# Mutations in a nanobody against a YqgF/RNase H-like domain

The surface covered by this nanobody consists of a helix, the loop that follows it and a short stretch of strand. It belongs to a bacterial YqgF/RNase H-like domain-containing protein.

Target sequence: MSDNPKKWILAIDPGSDKVGFAVVNYDLSHGEMGIVYLAELHRMFKRLCEVPVETAPQAVVIGNGTAAAIVCRLYNALELELPVRFAEEKNTTYKARARYFADNPPTGFWRLVPIGLQLPARPVDDYAAWLIGEKYLVENKLVEPAQ

Starting nanobody: EVQLVESGGGLVQPGGSLRLSCAASGRSISTAFLAWYRQAPGKGRELVAGINSDGKTHYADSVKGRFTISRDNAKNTLYLQMNSLRPEDTAVYYCAAVWEVEDEGGLLDEKFYAFWGQGTLVTVSS

Predicted starting complex, target first:
């Protein structure tokens, strides 16, 4: 078992209405992830980022979509001091859909329908945030294997 | 609350100089990524110069060698020294900032700047 807390980043799939977030560990596993409305985003940031330095994320990683500035402005308005990095979010929606269905396989009649013809039962912005975090860790050579 | 207030604009003859200031309040600029943008009448807003928290700079080609961006973290102020001014430098100049963004150069996409000043008018005319 681990003697130390896992290193992690807070990954964000920005949006003008809904924002995906994910705790992404350096072994690429995820912790908490979810979708929050923009009006509630400040509570998520305070809860996950206003913590003792030894438990804080190593960075906040924001997808570089058009809504990134809105998220950045809110983060700055809270005067949070963890470093902010941007990551490419191209193709994250398509891949997020695939991961959603891996965790939430079709049931009943829908097992007979090819996955490519189905829609997720809910938004998958949290899965997109997870992918953004993975991409950041891989591209920056920060991945650390699990114990 | 973070506020950015530009000053130092005015009317100047071609070949002249002006120094713009952007006073920040509400937060120390020491970890801020800062920039000057300008918008001429009838045109879109364009980057003039940027400076990261480590002091690395980037300049638009049109101002390179004539303008100097600088920061004074102790006075919480961003500056733009504008020399050899030309009529095409006539514009409203805006100060922009974002905190805690890490990048190794002075260039950051406009969309990532979170705070903007109200602007100061520079007119270069005989």
């Amino acid at each position: 078992m681990s003697d130390n807390p896992k290193k992690w980043i807070l990954a964000i799939d920005p949006g003008s209405d809904k924002v995906g977030f994910a705790v992404v560990n350096y072994d690429l596993s995820h912790g908490e992830m979810g979708i929050v409305y923009l009006a509630e985003l400040h509570r998520m940031f305070k809860r996950l980022c206003e913590v003792p330095v030894e438990t804080a994320p190593q960075a906040v990683v924001i997808g570089n979509g058009t809504a990134a500035a809105i998220v950045c402005r809110l983060y700055n308005a809270l005067e949070l001091e963890l470093p902010v990095r941007f990551a490419e979010e191209k193709n994250t929606t398509y891949k997020a859909r695939a991961r959603y269905f891996a965790d939430n396989p079709p049931t009943g009649f829908w097992r007979l329908v090819p996955i490519g013809l189905q829609l997720p039962a809910r938004p998958v912005d949290d899965y997109a945030a997870w992918l953004i975090g993975e991409k950041y860790l891989v591209e920056n050579k920060l991945v650390e294997p699990a114990q | 609350e973070v506020q950015l207030v530009e000053s130092g604009g005015g009317l100047v003859q071609p070949g002249g100089s002006l120094r713009l200031s952007c006073a920040a309040s509400g937060r120390s600029i020491s970890t801020a990524f800062l920039a000057w943008y300008r918008q001429a009448p009838g045109k879109g807003r364009e980057l003039v110069a940027g400076i990261n928290s480590d002091g690395k700079t980037h300049y638009a080609d049109s101002v390179k060698g004539r303008f100097t961006i600088s920061r004074d973290n102790a006075k919480n102020t961003l500056y733009l020294q504008m020399n050899s001014l030309r009529p095409e430098d006539t514009a409203v100049y805006y100060c922009a900032a974002v905190w805690e963004v890490e990048d190794e150069g002075g260039l950051l996409d406009e969309k990532f700047y979170a705070f903007w000043g109200q602007g100061t008018l520079v007119t270069v005319s005989s």

Every structure and every effect on binding described here is computed, not measured. Numbering is sequential along each chain and follows no antibody scheme.

The target's helix presents Ala68, Ala69, Cys72, Arg73 and Asn76, its loop presents Glu79 to Pro83, and its strand carries Val84, Arg85 and Phe86. The starting nanobody, the first lead, meets them mainly through its third binding loop, CDR3, with Arg27 reaching in from CDR1. All mutations are in the binder, and each design is made from the current lead and compared with it.

## Asparagine 52 to threonine

Asn52, in CDR2, makes no lasting contact with the target. With threonine there, the binder is predicted to bind far more readily, and this design becomes the current lead.

Thr52 also stays off the target, so its own contacts do not explain the gain. The effect may be indirect: binder Val98 now meets target Asn76, binder Phe112 reaches target Cys72, and the backbone of binder Glu100 hydrogen-bonds to target Arg85.

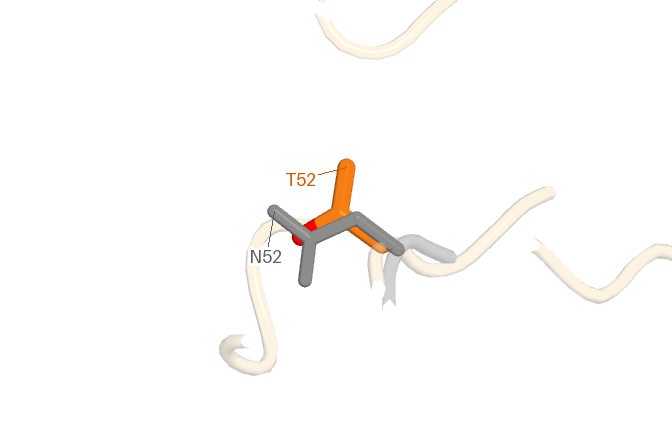
Asparagine 52 to threonine, with the old side chain gray and the new one orange; target residues, blue in close-ups, are too distant to appear. Throughout, dashed lines are the polar contacts of just the one model drawn; a bond that most other predictions lack is treated as absent in the text.

## Valine 101 to aspartate, glutamate 102 to arginine, phenylalanine 112 to tryptophan, tyrosine 113 to phenylalanine

Val101 rests on target Val84, and Glu102 forms a salt bridge with target Arg85. Phe112 covers the target's Ala68, Ala69, Cys72 and Phe86, while Tyr113 grazes its Arg73. The computed verdict on these mutations is a large loss in affinity.

No reliable bound arrangement emerges. A charge on a nonpolar patch, or one arginine facing another, could be responsible, but the causes cannot be separated.

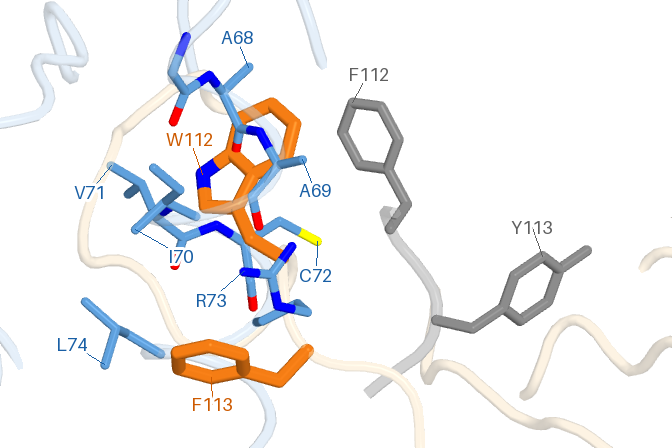
Phenylalanine 112 to tryptophan and tyrosine 113 to phenylalanine, laid onto the earlier pose beside target Ala68, Ala69, Cys72 and Arg73.

## Arginine 27 to phenylalanine, glutamates 100 and 102 to serine, tyrosine 113 to phenylalanine

Arg27 lies against target Glu79 and hydrogen-bonds to the backbone of target Leu80. Glu100 and Glu102 touch target Glu81 and Arg85 respectively, and both pair backbones with target Val84; Tyr113 is peripheral. When these are replaced, predicted binding gets much worse.

The binder cannot be placed with confidence, perhaps because side-chain contacts to both loop and strand are removed together.

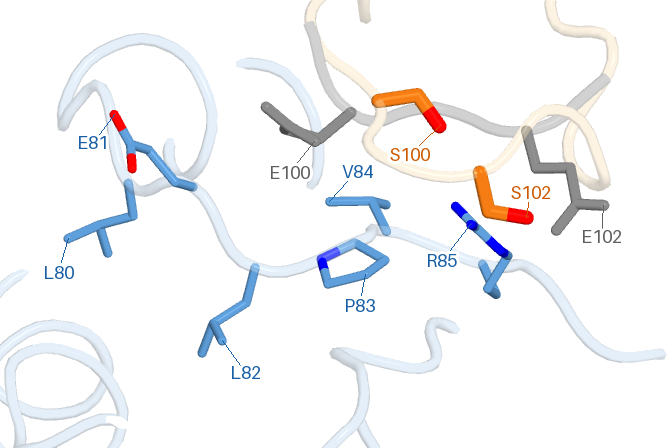
Glutamates 100 and 102 to serine, laid onto the earlier pose beside target Leu80 to Arg85.

## Glutamate 100 to tyrosine

Glu100 sits against target Glu81, and its backbone bonds to target Val84 and Arg85. If it alone becomes tyrosine, the binder is expected to bind far worse.

Tyr100 keeps the Glu81 and Val84 contacts but loses the bond to Arg85, and binder Arg27 lets go of target Leu80. A bulky ring probably fits poorly beside the target's loop.

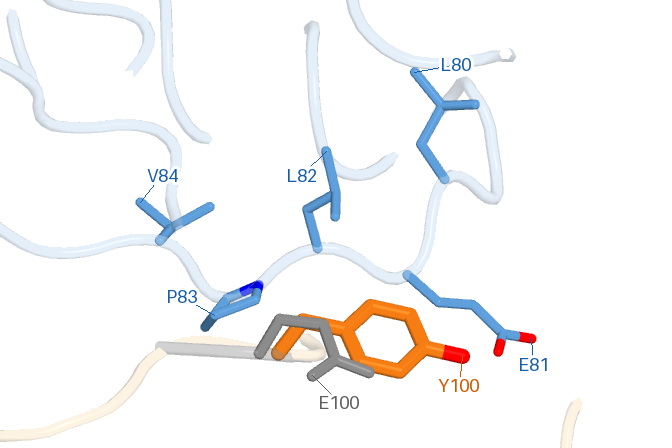
Glutamate 100 to tyrosine, with target Leu80 to Val84.

## Phenylalanine 33 to glutamine, glutamate 100 to asparagine

Phe33, in CDR1, has no stable partner on the target, while Glu100 places a negative charge beside target Glu81. With both mutations, the modelled hold on the target tightens, and this design becomes the current lead.

Asn100 retains the backbone bonds and adds hydrogen bonds to the backbone of target Leu80 and Glu81. Binder Arg27 gains a salt bridge with that glutamate. An amide can donate hydrogen bonds where a carboxylate cannot, which plausibly helps, although Gln33, still off the target, may contribute indirectly.

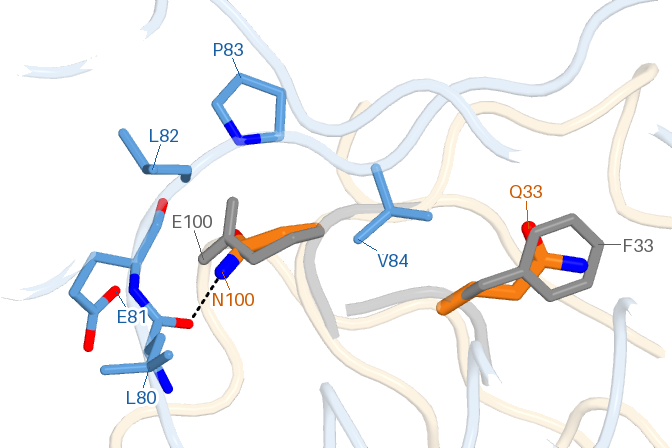
Glutamate 100 to asparagine and phenylalanine 33 to glutamine, with target Leu80 to Val84.

## Asparagine 100 to phenylalanine, phenylalanine 112 to leucine

Asn100 bonds to the target's loop and strand, and Phe112 spans its helix and Phe86. Introduced into the current lead, the two mutations produce a large predicted loss in binding.

Phe100 leans on target Glu81 without the loop hydrogen bonds, and binder Arg27 loses its own hydrogen bond and salt bridge there. Leu112 no longer reaches target Ala68. Either mutation could account for the loss.

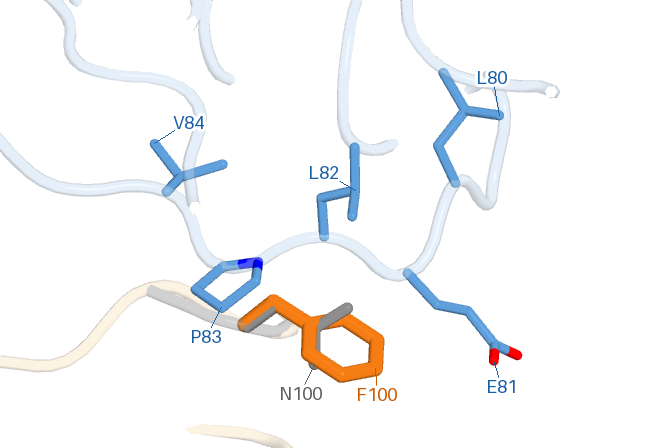
Asparagine 100 to phenylalanine, with target Leu80 to Val84.

## Asparagine 100 to valine, lysine 111 to arginine

Asn100 holds the backbone of target Leu80 and Glu81. Lys111 touches target Ala69, and its backbone bonds to target Arg73. Carrying valine and arginine instead, the binder is predicted to bind less readily.

Val100 lies on target Val84 and Phe86, and binder Trp99 takes over the backbone pairing with Val84. CDR3 appears to slip along the strand, possibly because valine favors the nonpolar patch over the loop.

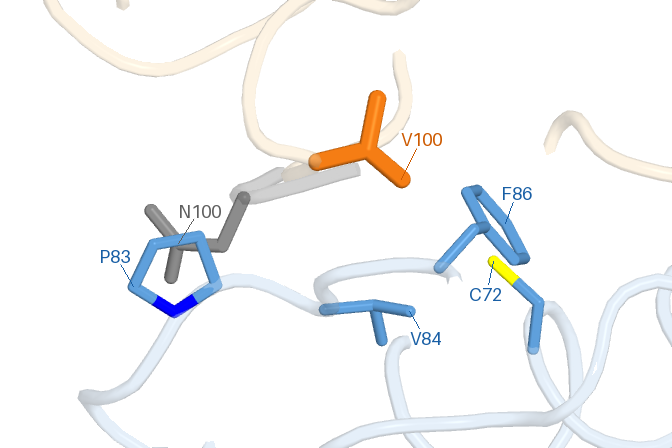
Asparagine 100 to valine, with the old binder laid onto the new pose near target Cys72, Pro83, Val84 and Phe86.

## Lysine 111 to serine

The side chain of Lys111 rests on target Ala69. The prediction for shortening it to serine is probably no real difference in affinity, and the current lead stays.

Ser111 gives up Ala69 but keeps its backbone bond to target Arg73, suggesting that the side-chain contact is worth little.

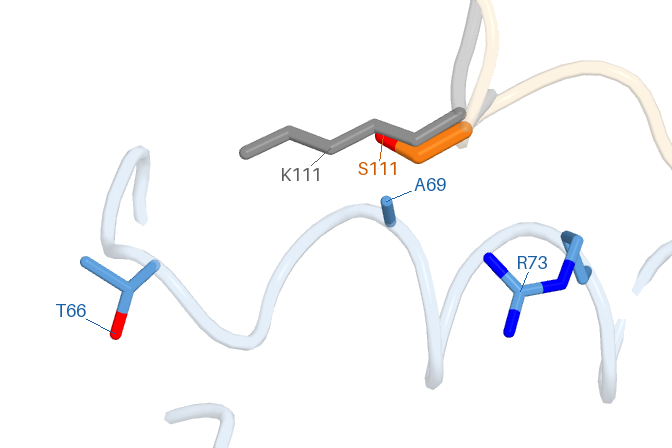
Lysine 111 to serine, with target Thr66, Ala69 and Arg73.

## Lysine 111 to arginine

Arginine preserves the charge of Lys111, beside target Ala69 and Arg73. For this mutation, computed binding stays about where it was, and the current lead keeps its lysine.

Again only the backbone bond to Arg73 remains. This points to Val100 as the likely cause of the loss when the two came together.

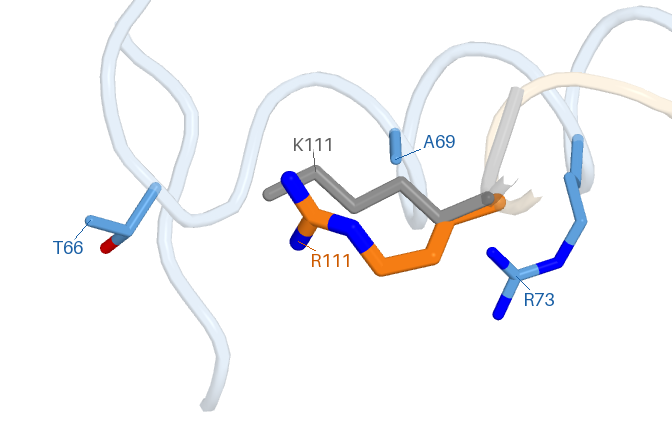
Lysine 111 to arginine, with target Thr66, Ala69 and Arg73.

## Phenylalanine 112 to isoleucine

Phe112 lies across target Ala68, Ala69, Cys72 and Phe86. If isoleucine takes its place, the binder is expected to bind much worse.

Ile112 touches only Ala69, which binder Lys111 now leaves. Hydrophobicity alone seems insufficient: the patch probably needs the reach and flat face of the phenyl ring.

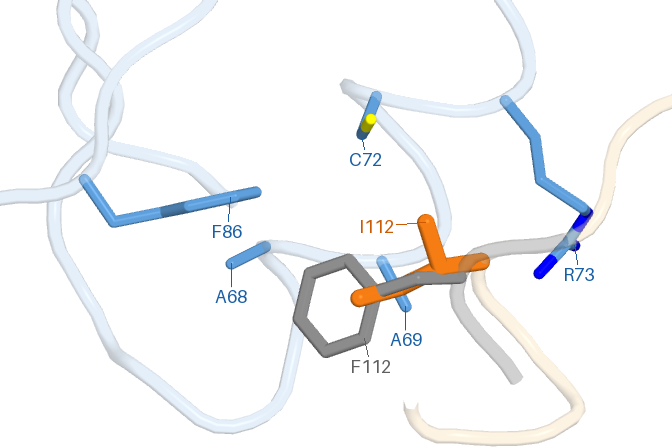
Phenylalanine 112 to isoleucine, with target Ala68, Ala69, Cys72, Arg73 and Phe86.

## Asparagine 100 and glutamate 102 to leucine

Asn100 bonds to the target's loop, and Glu102 pairs its charge with target Arg85. With leucine at both positions, the predicted hold loosens greatly.

The modelled complex is too uncertain to give contacts. Leucine side chains can make neither polar interaction, though which matters is unresolved here.

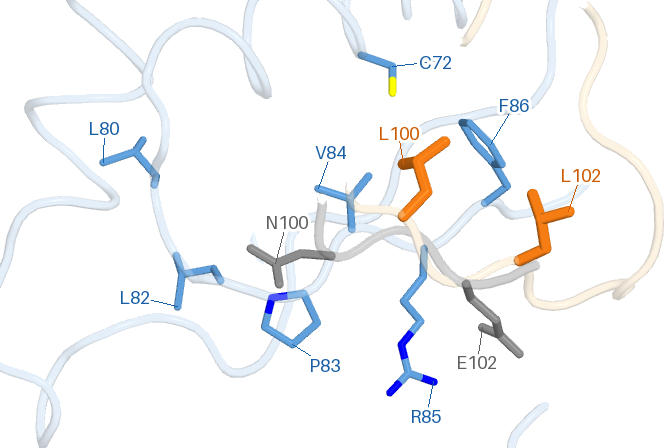
Asparagine 100 and glutamate 102 to leucine, with target Cys72, Leu80 and Leu82 to Phe86.

## Asparagine 100 to proline, tyrosine 113 to phenylalanine

Asn100 pairs backbones with target Val84, while Tyr113 only brushes target Arg73. Placed in the current lead, these mutations produce a large loss in computed binding.

Phe113 is as marginal as the tyrosine, but Pro100 hardly meets Val84 and makes none of the former hydrogen bonds. Proline, lacking both a backbone NH and a polar side chain, is the likelier cause.

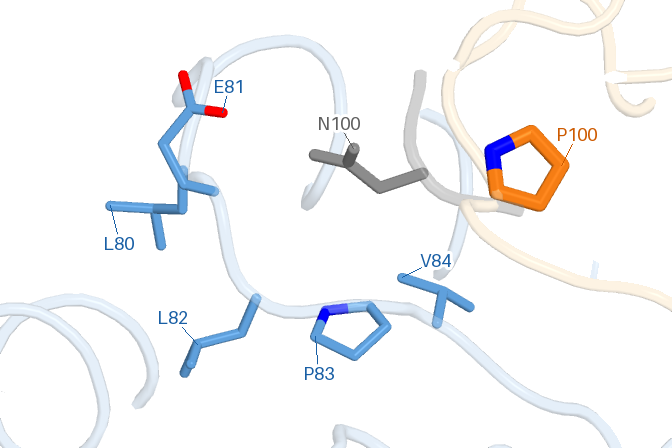
Asparagine 100 to proline, with target Leu80 to Val84.

## Glycine 26 to arginine, tryptophan 99 to serine, valine 101 to isoleucine, lysine 111 to histidine

Gly26 has no persistent target contact. The backbones of Trp99 and Lys111 bond to target Asn76 and Arg73 respectively, and Val101 sits on target Val84 and Phe86. So mutated, the binder is predicted to bind far less readily.

Ser99 and His111 keep those bonds, Arg26 stays clear, and Ile101 adds target Cys72. Binder Asn100, however, loses its bonds to target Glu81 and Arg85, perhaps because both its neighbors have changed.

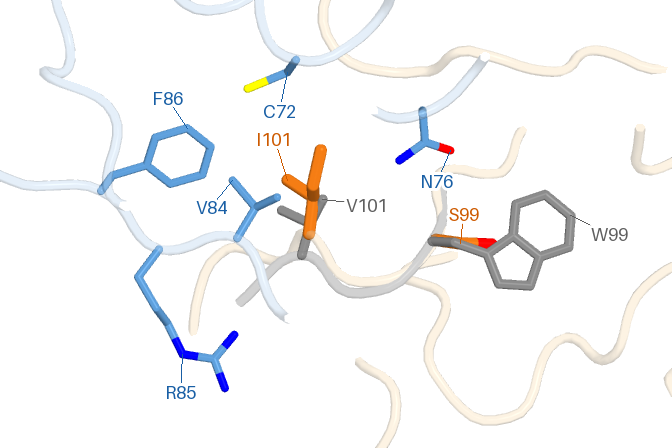
Valine 101 to isoleucine and tryptophan 99 to serine, with target Cys72, Asn76 and Val84 to Phe86.

## Arginine 27 to glutamate, tryptophan 99 to lysine

Arg27 engages target Glu79, Leu80 and Glu81, and the Trp99 backbone bonds to target Asn76. The computed reading of this pair is a steep fall in affinity.

No dependable binding geometry is found. Glu27 would face an acidic loop, making repulsion plausible, although losing the aromatic ring at position 99 may also matter.

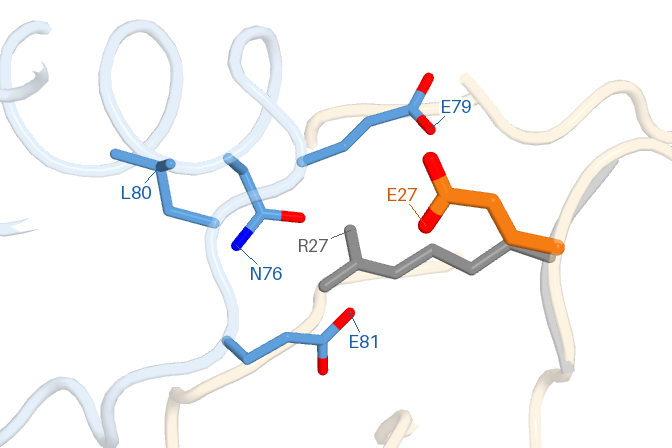
Arginine 27 to glutamate, laid onto the earlier pose beside target Asn76, Glu79, Leu80 and Glu81.

## Aspartate 54 to glycine, tryptophan 99 to phenylalanine, glutamate 102 to valine, tyrosine 113 to methionine

Asp54, in CDR2, makes no regular target contact, and Tyr113 skims target Arg73. Trp99 bonds through its backbone to target Asn76, and Glu102 forms the salt bridge with target Arg85. With these mutations, predicted binding gets better, and the design becomes the current lead.

Val102 lies against Arg85 and pairs backbones with target Val84, so the salt bridge appears dispensable. The other new residues behave like their predecessors. Binder Val2 gains target Glu79 and binder Leu108 gains target Phe86, while binder Arg27 loses its salt bridge and Asn100 its bond to Arg85. No single mutation can be credited.

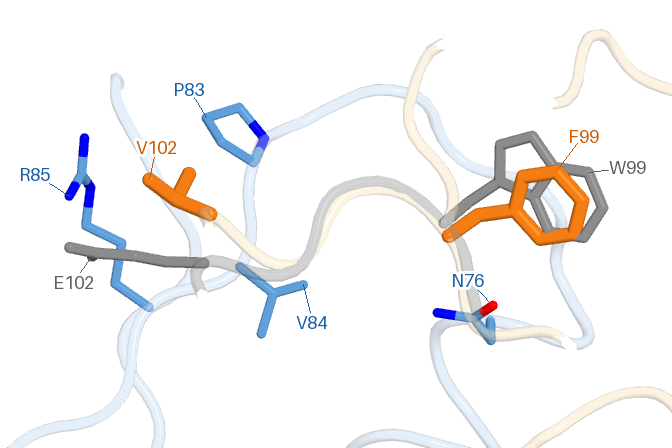
Glutamate 102 to valine and tryptophan 99 to phenylalanine, with target Asn76 and Pro83 to Arg85.

## Valine 101 to tyrosine, phenylalanine 115 to leucine

Val101 fits against target Val84 and Phe86, and Phe115 against target Asn76. If both mutations are made, the binder is expected to bind far worse.

Its position on the target becomes uncertain. Tyrosine may be too large for the valine's space, and leucine may cover Asn76 less well.

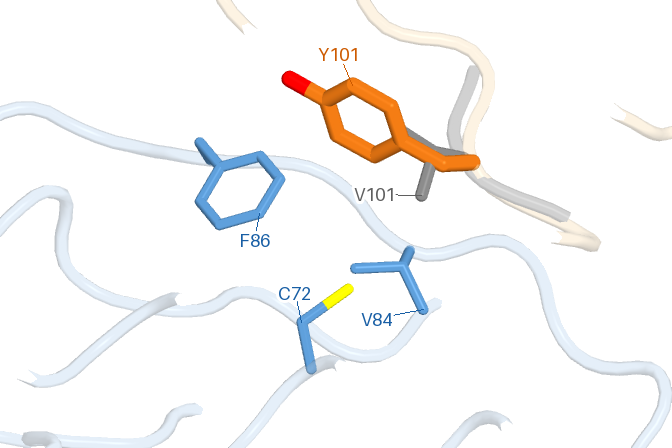
Valine 101 to tyrosine, with target Cys72, Val84 and Phe86.

## Valine 101 to isoleucine; valine 98, leucine 108 and phenylalanine 115 to tyrosine

Val98 lightly touches target Cys72 and Asn76, Val101 and Leu108 share target Phe86, and Phe115 rests on Asn76. With these larger side chains, the modelled hold loosens sharply.

Ile101 adds Cys72 and Tyr115 bonds to the Asn76 backbone, but Tyr98 remains marginal, Tyr108 leaves the target, and binder Val2 loses target Glu79. The added bulk may disturb the seating of CDR3.

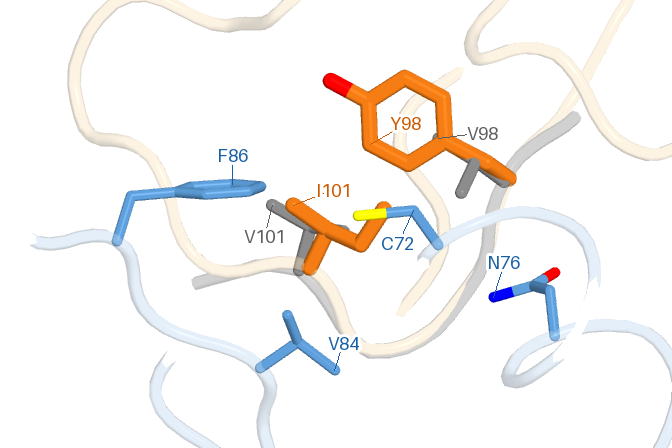
Valine 101 to isoleucine and valine 98 to tyrosine, with target Cys72, Asn76, Val84 and Phe86.

## Lysine 111 to arginine, phenylalanine 112 to asparagine

Lys111 touches target Ala69, and Phe112 covers the surrounding nonpolar patch. Introduced into the current lead, these mutations produce a large predicted loss in binding.

Arg111 keeps its backbone bond to target Arg73, while Asn112 reaches only Ala69. Since Arg111 alone is about neutral in an earlier lead, the missing ring is the probable cause.

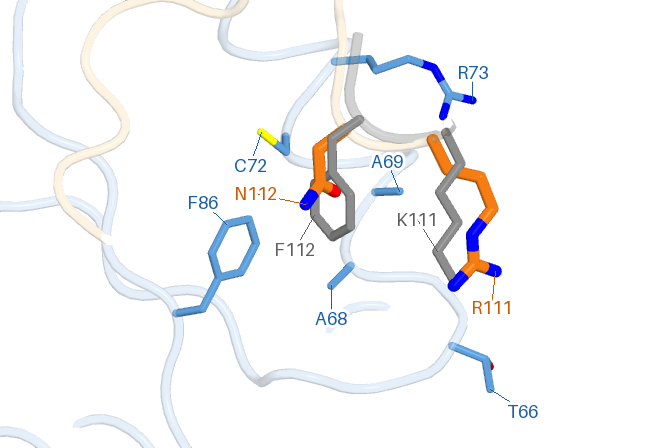
Phenylalanine 112 to asparagine and lysine 111 to arginine, with target Ala68, Ala69, Cys72, Arg73 and Phe86.

## The resulting design and what the target favors

The best design of the series carries phenylalanine 33 to glutamine, asparagine 52 to threonine, aspartate 54 to glycine, tryptophan 99 to phenylalanine, glutamate 100 to asparagine, glutamate 102 to valine and tyrosine 113 to methionine. Its interface is modelled with confidence, and it is predicted to bind far better than the start.

Final sequence: EVQLVESGGGLVQPGGSLRLSCAASGRSISTAQLAWYRQAPGKGRELVAGITSGGKTHYADSVKGRFTISRDNAKNTLYLQMNSLRPEDTAVYYCAAVFNVVDEGGLLDEKFMAFWGQGTLVTVSS

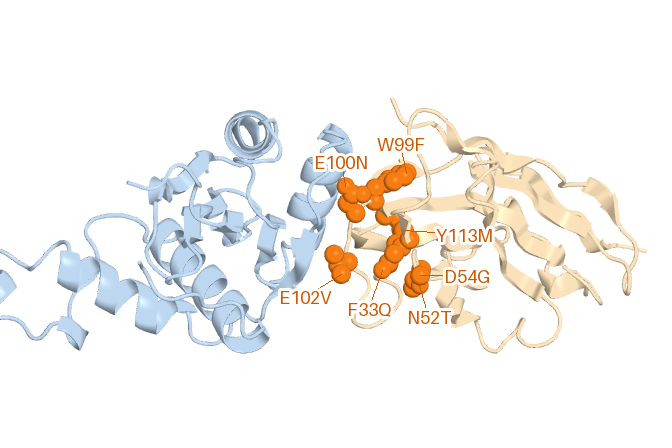
The whole final complex, with the target pale blue, the binder pale orange and side chains that differ from the start as orange spheres.

The predictions favor a binder that covers the nonpolar patch between the target's helix and strand while hydrogen-bonding to the exposed backbone beside it. On the patch, they favor phenylalanine at binder position 112 and a compact valine at 101. Every design replacing either fares much worse, though only position 112 is tested alone.

At the target's acidic loop, they favor the positive Arg27 and the small neutral amide of Asn100. Binder positions 100 and 102 pair backbones with target Val84, and valine can serve at 102 without a salt bridge. Near target Asn76, the better designs keep aromatic residues at binder positions 99 and 115. Position 111 tolerates serine or arginine, and threonine is favored at 52 despite making no direct contact.

The predictions argue against bulky or nonpolar residues or proline at 100, loss of the phenyl ring at 112, larger or charged residues at 101, and an acid at 27. Most of these cautions rest on combined mutations; the firmest concern tyrosine at 100 and isoleucine at 112.